The target is phage minor tail protein U from Pseudovibrio.

Target sequence: MMEFAVALQDWLYRTLTTPVIEGVRGVHDHKRKDGSDYPLIEMGEVSDVPDDAHGALGGEHVITLHIWSRSPGQTELKTIMAEIYQRLHDVGVDINGPSTCFSLVEHTQSLEDPDGVTRHGVMAVQFTIRKLES

Starting binder sequence: RRFTRRVARRFVRRLFKFARFNVAKGISSEDAVASAEFLRRTTLRRYGLDSPDADSADSRAGLRRAEAALDEALERLRRRR

The two are predicted to dock like this:
Amino acid sequence: MMEFAVALQDWLYRTLTTPVIEGVRGVHDHKRKDGSDYPLIEMGEVSDVPDDAHGALGGEHVITLHIWSRSPGQTELKTIMAEIYQRLHDVGVDINGPSTCFSLVEHTQSLEDPDGVTRHGVMAVQFTIRKLES
Amino acid sequence: RRFTRRVARRFVRRLFKFARFNVAKGISSEDAVASAEFLRRTTLRRYGLDSPDADSADSRAGLRRAEAALDEALERLRRRR
């Protein structure tokens, strides 16, 4: 069930854009296009973790962030990723409605694209949600 | 990959901080504690620490001490109004 997907994406977008992350040209919920302004952050789709162990009262959701940089070296990419990490790791999240939500950066990775000029950061952000009942 | 003493202490602080965050936003103490325990169970299951595994006795002892400290802190939070 993706009932929390919009709320998570909205919270994530607000958190990444307010305040602005220095140097970041855009935060988008779609794949980058030709002519994109670098550096940029792409928010992926919300994925559910299979939820047998949580029952009907909650679950875990993952959003994958992609950070793209064309600055020489890894400094720009890693600086942006560190700021994202600071905002998203180990924090309580308010996603309106009768639930609790916890955000954790579960995985980070830095890569170079096959074009040799684009740096690619990947951050898996895990949200643990518990519904509050009656 | 190991649930060391340092990792256990950080884990306890995370859970208590989360419980206090939820109380501060108006969630009842009982629900805030329940949500912290939900996060604890989920995290321990993810790391395979919901049972006595092959980790050293020091790691398991550290985990038990951290959990006892957490239980005490959450009990104090439950008594608040």

Every structure and binding outcome described here is a computed prediction, and none has been measured.

If the binder takes on F18Y+I27E+L39Y, its engagement with the target will likely be severely impaired. In the parent sequence, here the starting binder, F18 rests against target G92, C101 and F102, I27 against target L132, and L39 against target F102 and T128. The mutant has no reliable bound arrangement. Adding hydroxyl groups and a charge to these nonpolar contacts is a plausible cause, and the changes are dropped.

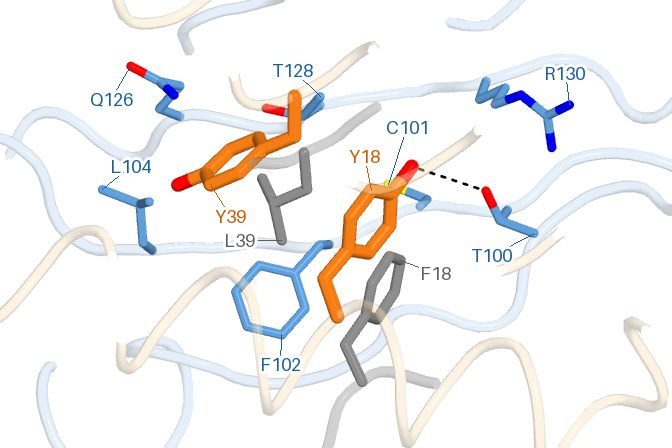
F18Y+L39Y near target C101, F102 and T128, with old side chains gray, new ones orange and target residues blue. These views use one predicted model apiece and draw its polar contacts as dashes; the discussion ignores those that don't recur across predictions.

With F38L+T42I+S59A in place, the target is predicted to be engaged better than by the parent sequence. On the binder's second helix, leucine 38 keeps the phenylalanine's contacts with target H54, G58, T128 and R130. Isoleucine 42 retains target E60 and also reaches T128, while position 59, on the third helix, makes no lasting contact before or after. Elsewhere, binder R14 shifts its packing from target D90 to L104, and binder S35 loses a hydrogen bond to target R130. Fuller nonpolar cover of the target's strands may explain the gain, and this mutant becomes the parent sequence.

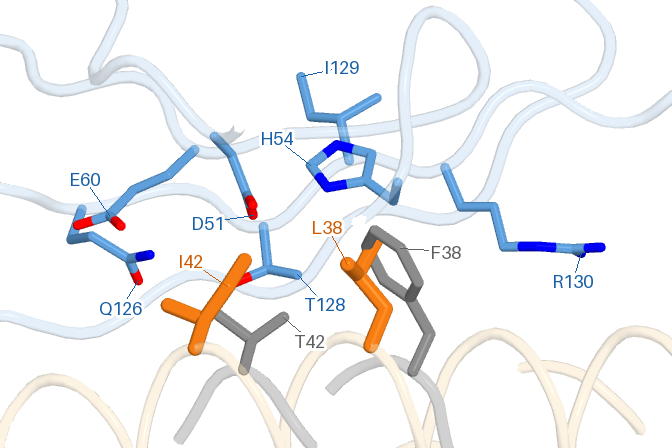
F38L+T42I beside target H54, E60, T128 and R130.

The binder with E30R+A34G+A36L should bind the target more avidly than the parent sequence. All three changes lie in the second helix, and their own contacts explain little. Arginine 30 grazes target E133 where glutamate had no steady partner, glycine 34 loosens the alanine's contact with target R130, and position 36 stays out of the interface. Nearby, binder D31 gains a hydrogen bond to the backbone of target E133 and binder I27 reaches target T100, although binder K17 and R46 lose their salt bridges. The helix may be settling a little differently. All three changes are carried forward.

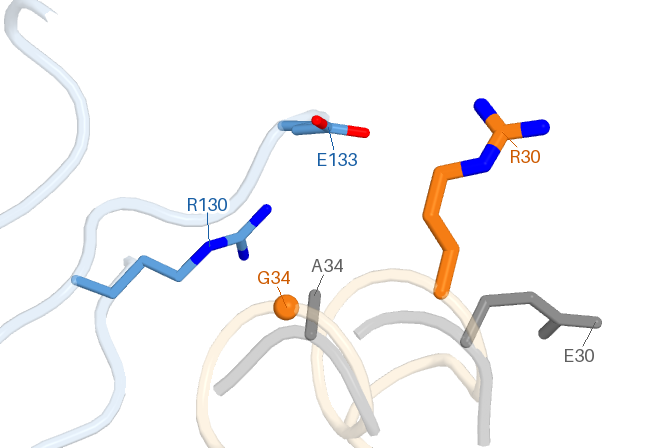
A34G+E30R with target R130 and E133.

If the binder acquires F18M+G34T+R41H, its hold on the target will likely be much weaker. In the parent sequence, F18 lies on target T100, C101 and F102, and G34 skims target R130. Binder R41 pairs with target D51, touches A53 and hydrogen-bonds to H54. The mutant cannot be placed with confidence. Loss of the flat ring, a branched side chain in place of glycine, and a shorter, mostly neutral histidine could each contribute. The parent sequence stands.

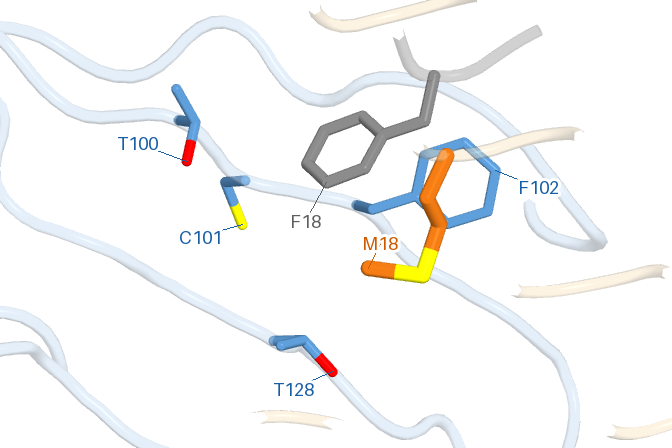
F18M among target T100, C101, F102 and T128.

With R20D+N22L+K25R in place, the target is expected to be engaged better than by the parent sequence. On the first helix, leucine 22 takes over the asparagine's contact with target T100, offering a nonpolar partner for the threonine's methyl group. Arginine 25 keeps the lysine's salt bridge to target D94 and adds a hydrogen bond to the backbone of target S99, a double role that suits its broad guanidinium group. Position 20 has no steady contact in either form. Binder R46 also gains a salt bridge to target E106, while binder K17 loses a hydrogen bond to the backbone of target D90. The credit cannot be divided, and the whole mutant becomes the parent sequence.

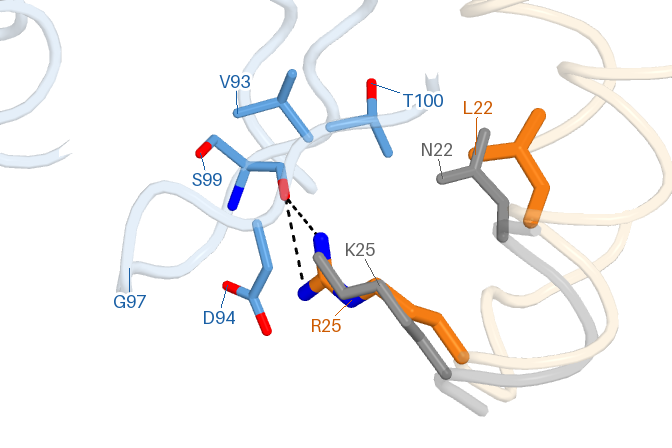
K25R+N22L near target D94, S99 and T100.

The binder with F21W+R25M+I42V should bind the target about as avidly as the parent sequence. On the first helix, tryptophan 21 covers target G92 and V93 as phenylalanine does, and extends to D94 and T100. Methionine 25 still touches target D94 but gives up the salt bridge and hydrogen bond, and valine 42 keeps target E60 while losing T128. The wider ring may offset these losses, or each change may matter little. The parent sequence is retained.

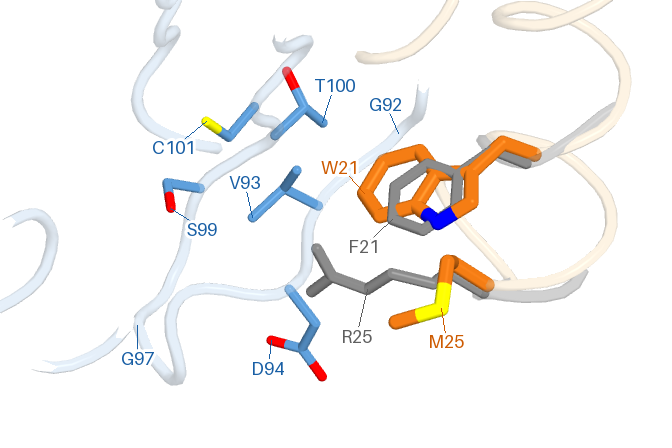
F21W+R25M beside target G92, V93, D94 and T100.

If the binder takes on R14K+L38G+R46E, its engagement will likely be greatly impaired. In the parent sequence, R14 on the first helix forms a salt bridge with target D90 and lies across F102 and L104. Binder L38 covers target G58, T128 and R130, and binder R46 pairs with target E106. No dependable complex emerges for the mutant, which is set aside. Lysine keeps the charge but has less reach, glycine removes a packing side chain and tends to loosen a helix, and glutamate would face a like charge.

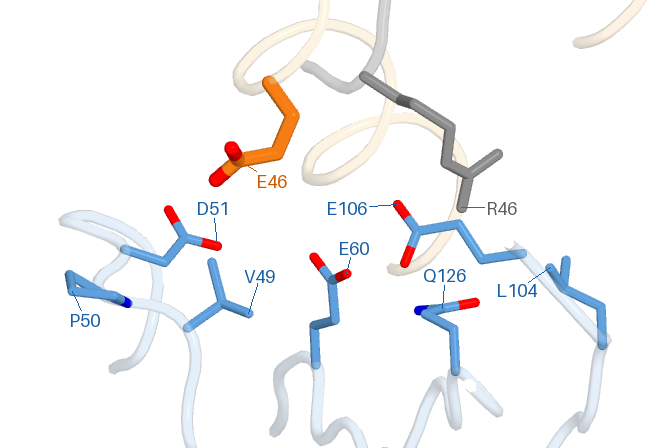
R46E laid onto the parent sequence's pose, with target E60, E106 and Q126.

With R30E+S35Y+R46K in place, the target is predicted to be engaged far worse than by the parent sequence. Binder S35 sits against target T100 and hydrogen-bonds to it, in a space that may be too tight for tyrosine. The other changes look milder, since binder R30 only brushes target R130 and E133, and lysine 46 keeps a positive charge for target E106. With no trustworthy placement of the mutant, that reading remains an inference. None of the changes is kept.

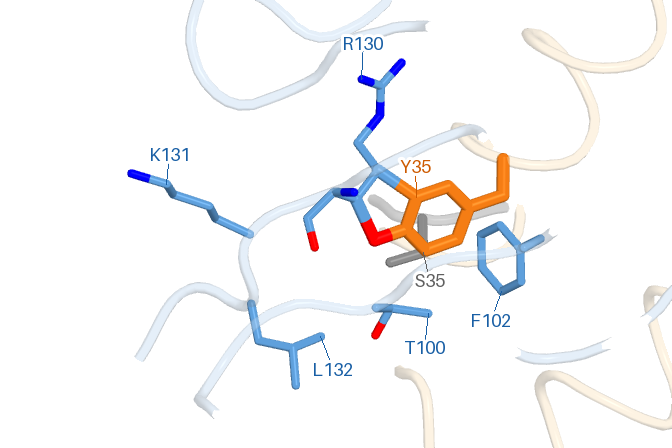
S35Y near target T100, F102, R130 and L132.

The binder with K17H+L39V+I42N should bind the target much less avidly than the parent sequence. Histidine 17 loses the lysine's faint contact with target D90, while valine 39 still meets target F102 and T128. Asparagine 42 trades the isoleucine's packing against target E60 and T128 for a hydrogen bond to T128, and binder R14 slips off target L104. These modest shifts only partly explain so large a loss, but the hydrogen bond may not repay the cost of stripping water from an amide. The parent sequence stays.

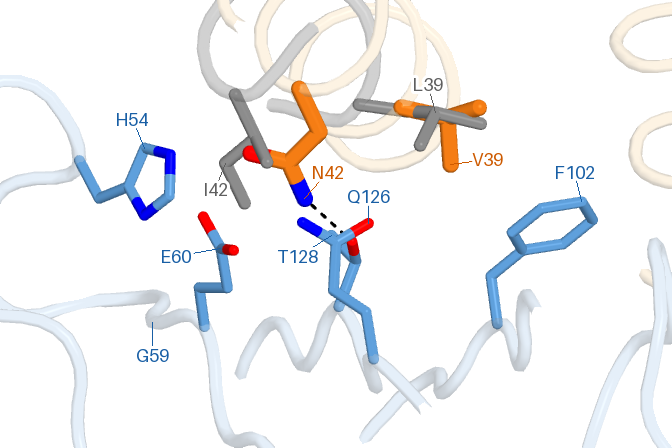
I42N+L39V beside target E60, F102 and T128.

If the binder adopts F21V+D31F+R41E, its engagement will likely suffer heavily. In the parent sequence, D31 forms a salt bridge with target R130 and hydrogen bonds along the target's C-terminal tail, at E133 and S134, despite the like charge of E133. A phenyl ring can supply neither kind of bond. Valine 21 also offers less surface to target G92 and V93, and glutamate 41 reverses the charge beside target A53, near an acidic patch. The mutant finds no convincing position and is discarded.

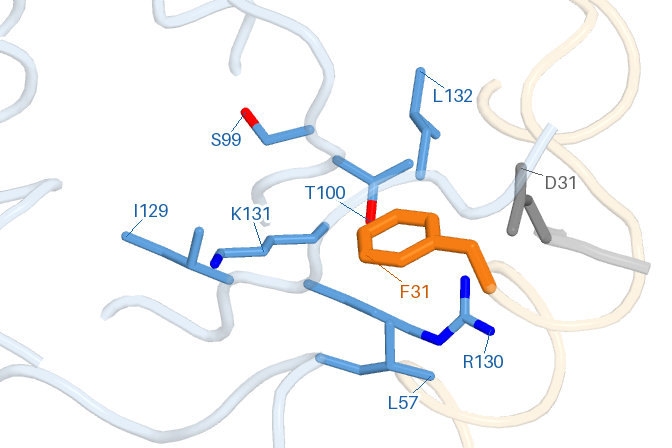
D31F laid onto the parent sequence's pose, with target T100, R130, K131 and L132.

With F18E+D31E+L39M in place, the target is expected to be held far more weakly than by the parent sequence. Glutamate 18 would put a charge where the ring meets target C101 and F102, and methionine 39 brings a more flexible chain to target F102 and T128. Glutamate 31 preserves the charge, but its extra methylene could misalign the bonds to the target's tail. The mutant's contacts are too uncertain to separate these effects, and the parent sequence is unchanged.

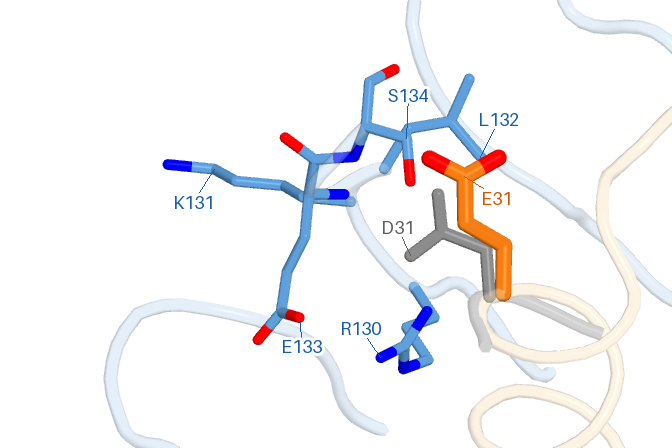
D31E superimposed on the parent sequence's pose, with target R130 through S134.

The binder with R14W+S35E+R45K should bind far less avidly than the parent sequence. Tryptophan 14 cannot reproduce the arginine's salt bridge to target D90, and glutamate 35 brings bulk and charge to the serine's close contact with target T100. Binder R45 bridges target D51 and E60, which lysine may span less easily. No reliable complex is available to confirm these explanations, and the changes are dropped.

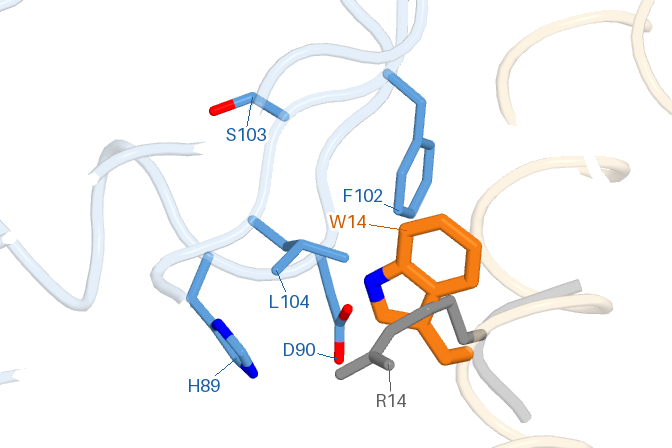
R14W laid onto the parent sequence's pose, near target D90, F102 and L104.

If the binder takes on I27L+G34Q+L38I, its engagement will likely be sharply reduced. In the parent sequence, loop residue I27 nestles against target T100 and L132, and L38 against target G58, T128 and R130. Exchanging these isomers preserves hydrophobicity but moves the branch point, which can matter in a close fit. Glutamine 34 may also crowd target R130, in keeping with the earlier mutants carrying glycine and threonine there. This mutant has no well-defined binding mode and is not kept.

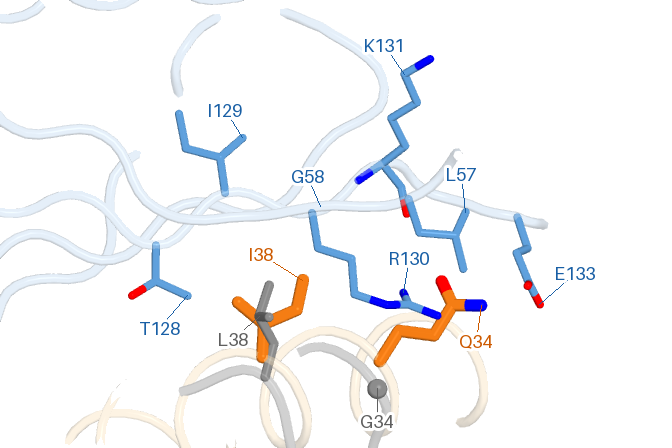
L38I+G34Q superimposed on the parent sequence's pose, with target G58, T128 and R130.

With F18I+D31I+R45Y in place, the target is predicted to be engaged much worse than by the parent sequence. The binder lies in a different pose, where none of the new side chains keeps a steady contact. Gone are the ring against target C101 and F102, the aspartate's bonds to target R130 and the tail, and the arginine's salt bridges to target D51 and E60. Removing these separate footholds together probably leaves too little to fix the original orientation. The parent sequence is retained.

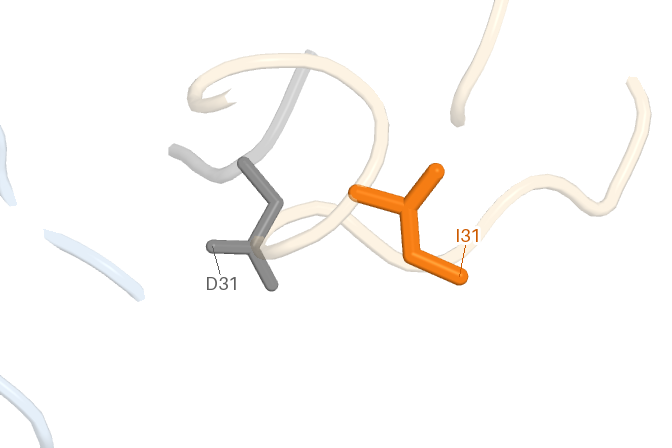
D31I with the parent binder laid onto the mutant's pose, where no target residue is near enough to be drawn.

The binder with R25K+I27A+I42Y should bind much less avidly than the parent sequence. Lysine 25 paired with target D94 in earlier designs, and methionine was tolerated there, so suspicion falls more on the other changes. Alanine 27 would leave a gap beside target T100 and L132, while tyrosine 42 may be too large for the isoleucine's place against target E60 and T128. The mutant cannot be reliably positioned and is set aside.

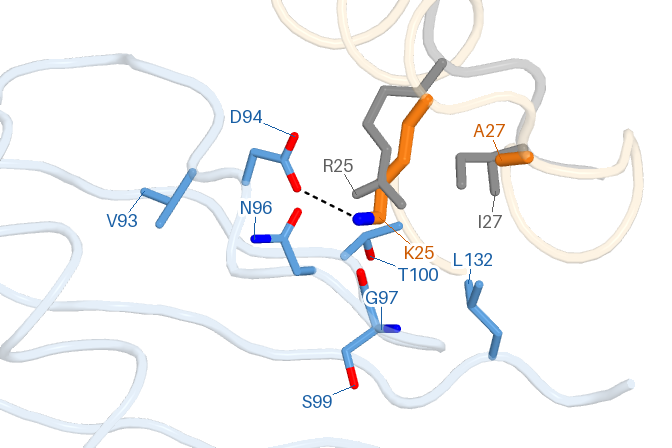
R25K+I27A near target D94, S99, T100 and L132.

If the binder acquires R14I+D31E+G34R, its engagement will likely be badly impaired. Isoleucine 14 forfeits the charge that pairs with target D90, and glutamate 31 again lengthens the side chain that meets the target's tail. Arginine 34 places a bulky positive group where glycine just skirts target R130, itself positive. Any of these could explain why no credible complex is found, and the parent sequence stands.

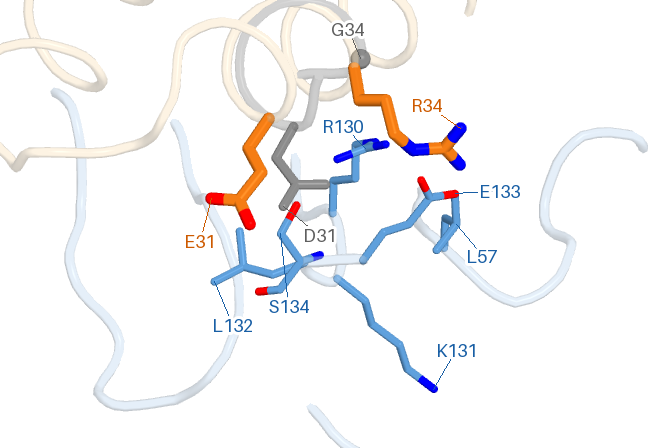
D31E+G34R laid onto the parent sequence's pose, with target R130, L132, E133 and S134.

The best design overall carries R20D+N22L+K25R+E30R+A34G+A36L+F38L+T42I+S59A. It is predicted to bind far better than the starting binder, and its interface is modelled with confidence.

Final binder sequence: RRFTRRVARRFVRRLFKFADFLVARGISSRDAVGSLELLRRITLRRYGLDSPDADSADARAGLRRAEAALDEALERLRRRR

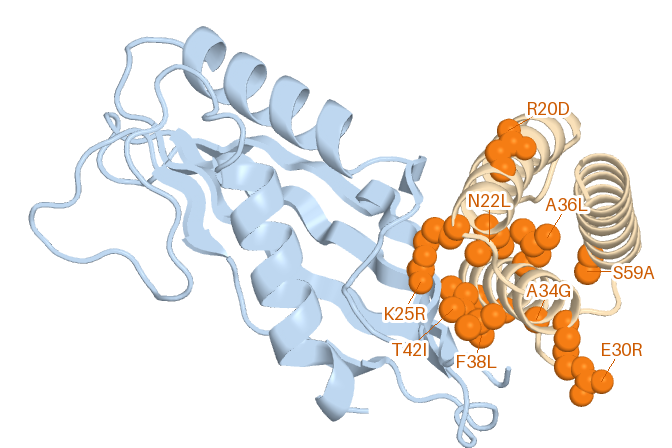
The whole final complex, with the target pale blue, the binder pale orange and side chains that differ from the start as orange spheres.

The predictions favor a binder that lays two helices over the target's strands, with a nonpolar center and a polar rim. At the center, they favor phenylalanine at binder position 18 against target C101 and F102, leucines at 38 and 39 around target T128, and a branched aliphatic residue at 42, isoleucine or perhaps valine. An aromatic ring at binder position 21 covers target G92 and V93, while binder L22 and I27 meet target T100. Small residues are favored at binder positions 34 and 35, close to target R130 and T100.

At the rim, the predictions favor aspartate at binder position 31 for target R130 and the tail, and arginines at 14, 45 and 46 for the target's acidic D90, D51, E60 and E106. Arginine at binder position 25 suits target D94 but appears more replaceable. The predictions disfavor mutants that add polar groups to the nonpolar center, put bulk at 34, 35 or 42, strip the side chains at 27 or 38, place acids opposite the target's acids, or replace binder R14, F18 or D31, even conservatively. Because the changes come in groups, these preferences are inferred from combinations, and none is established for a single residue alone.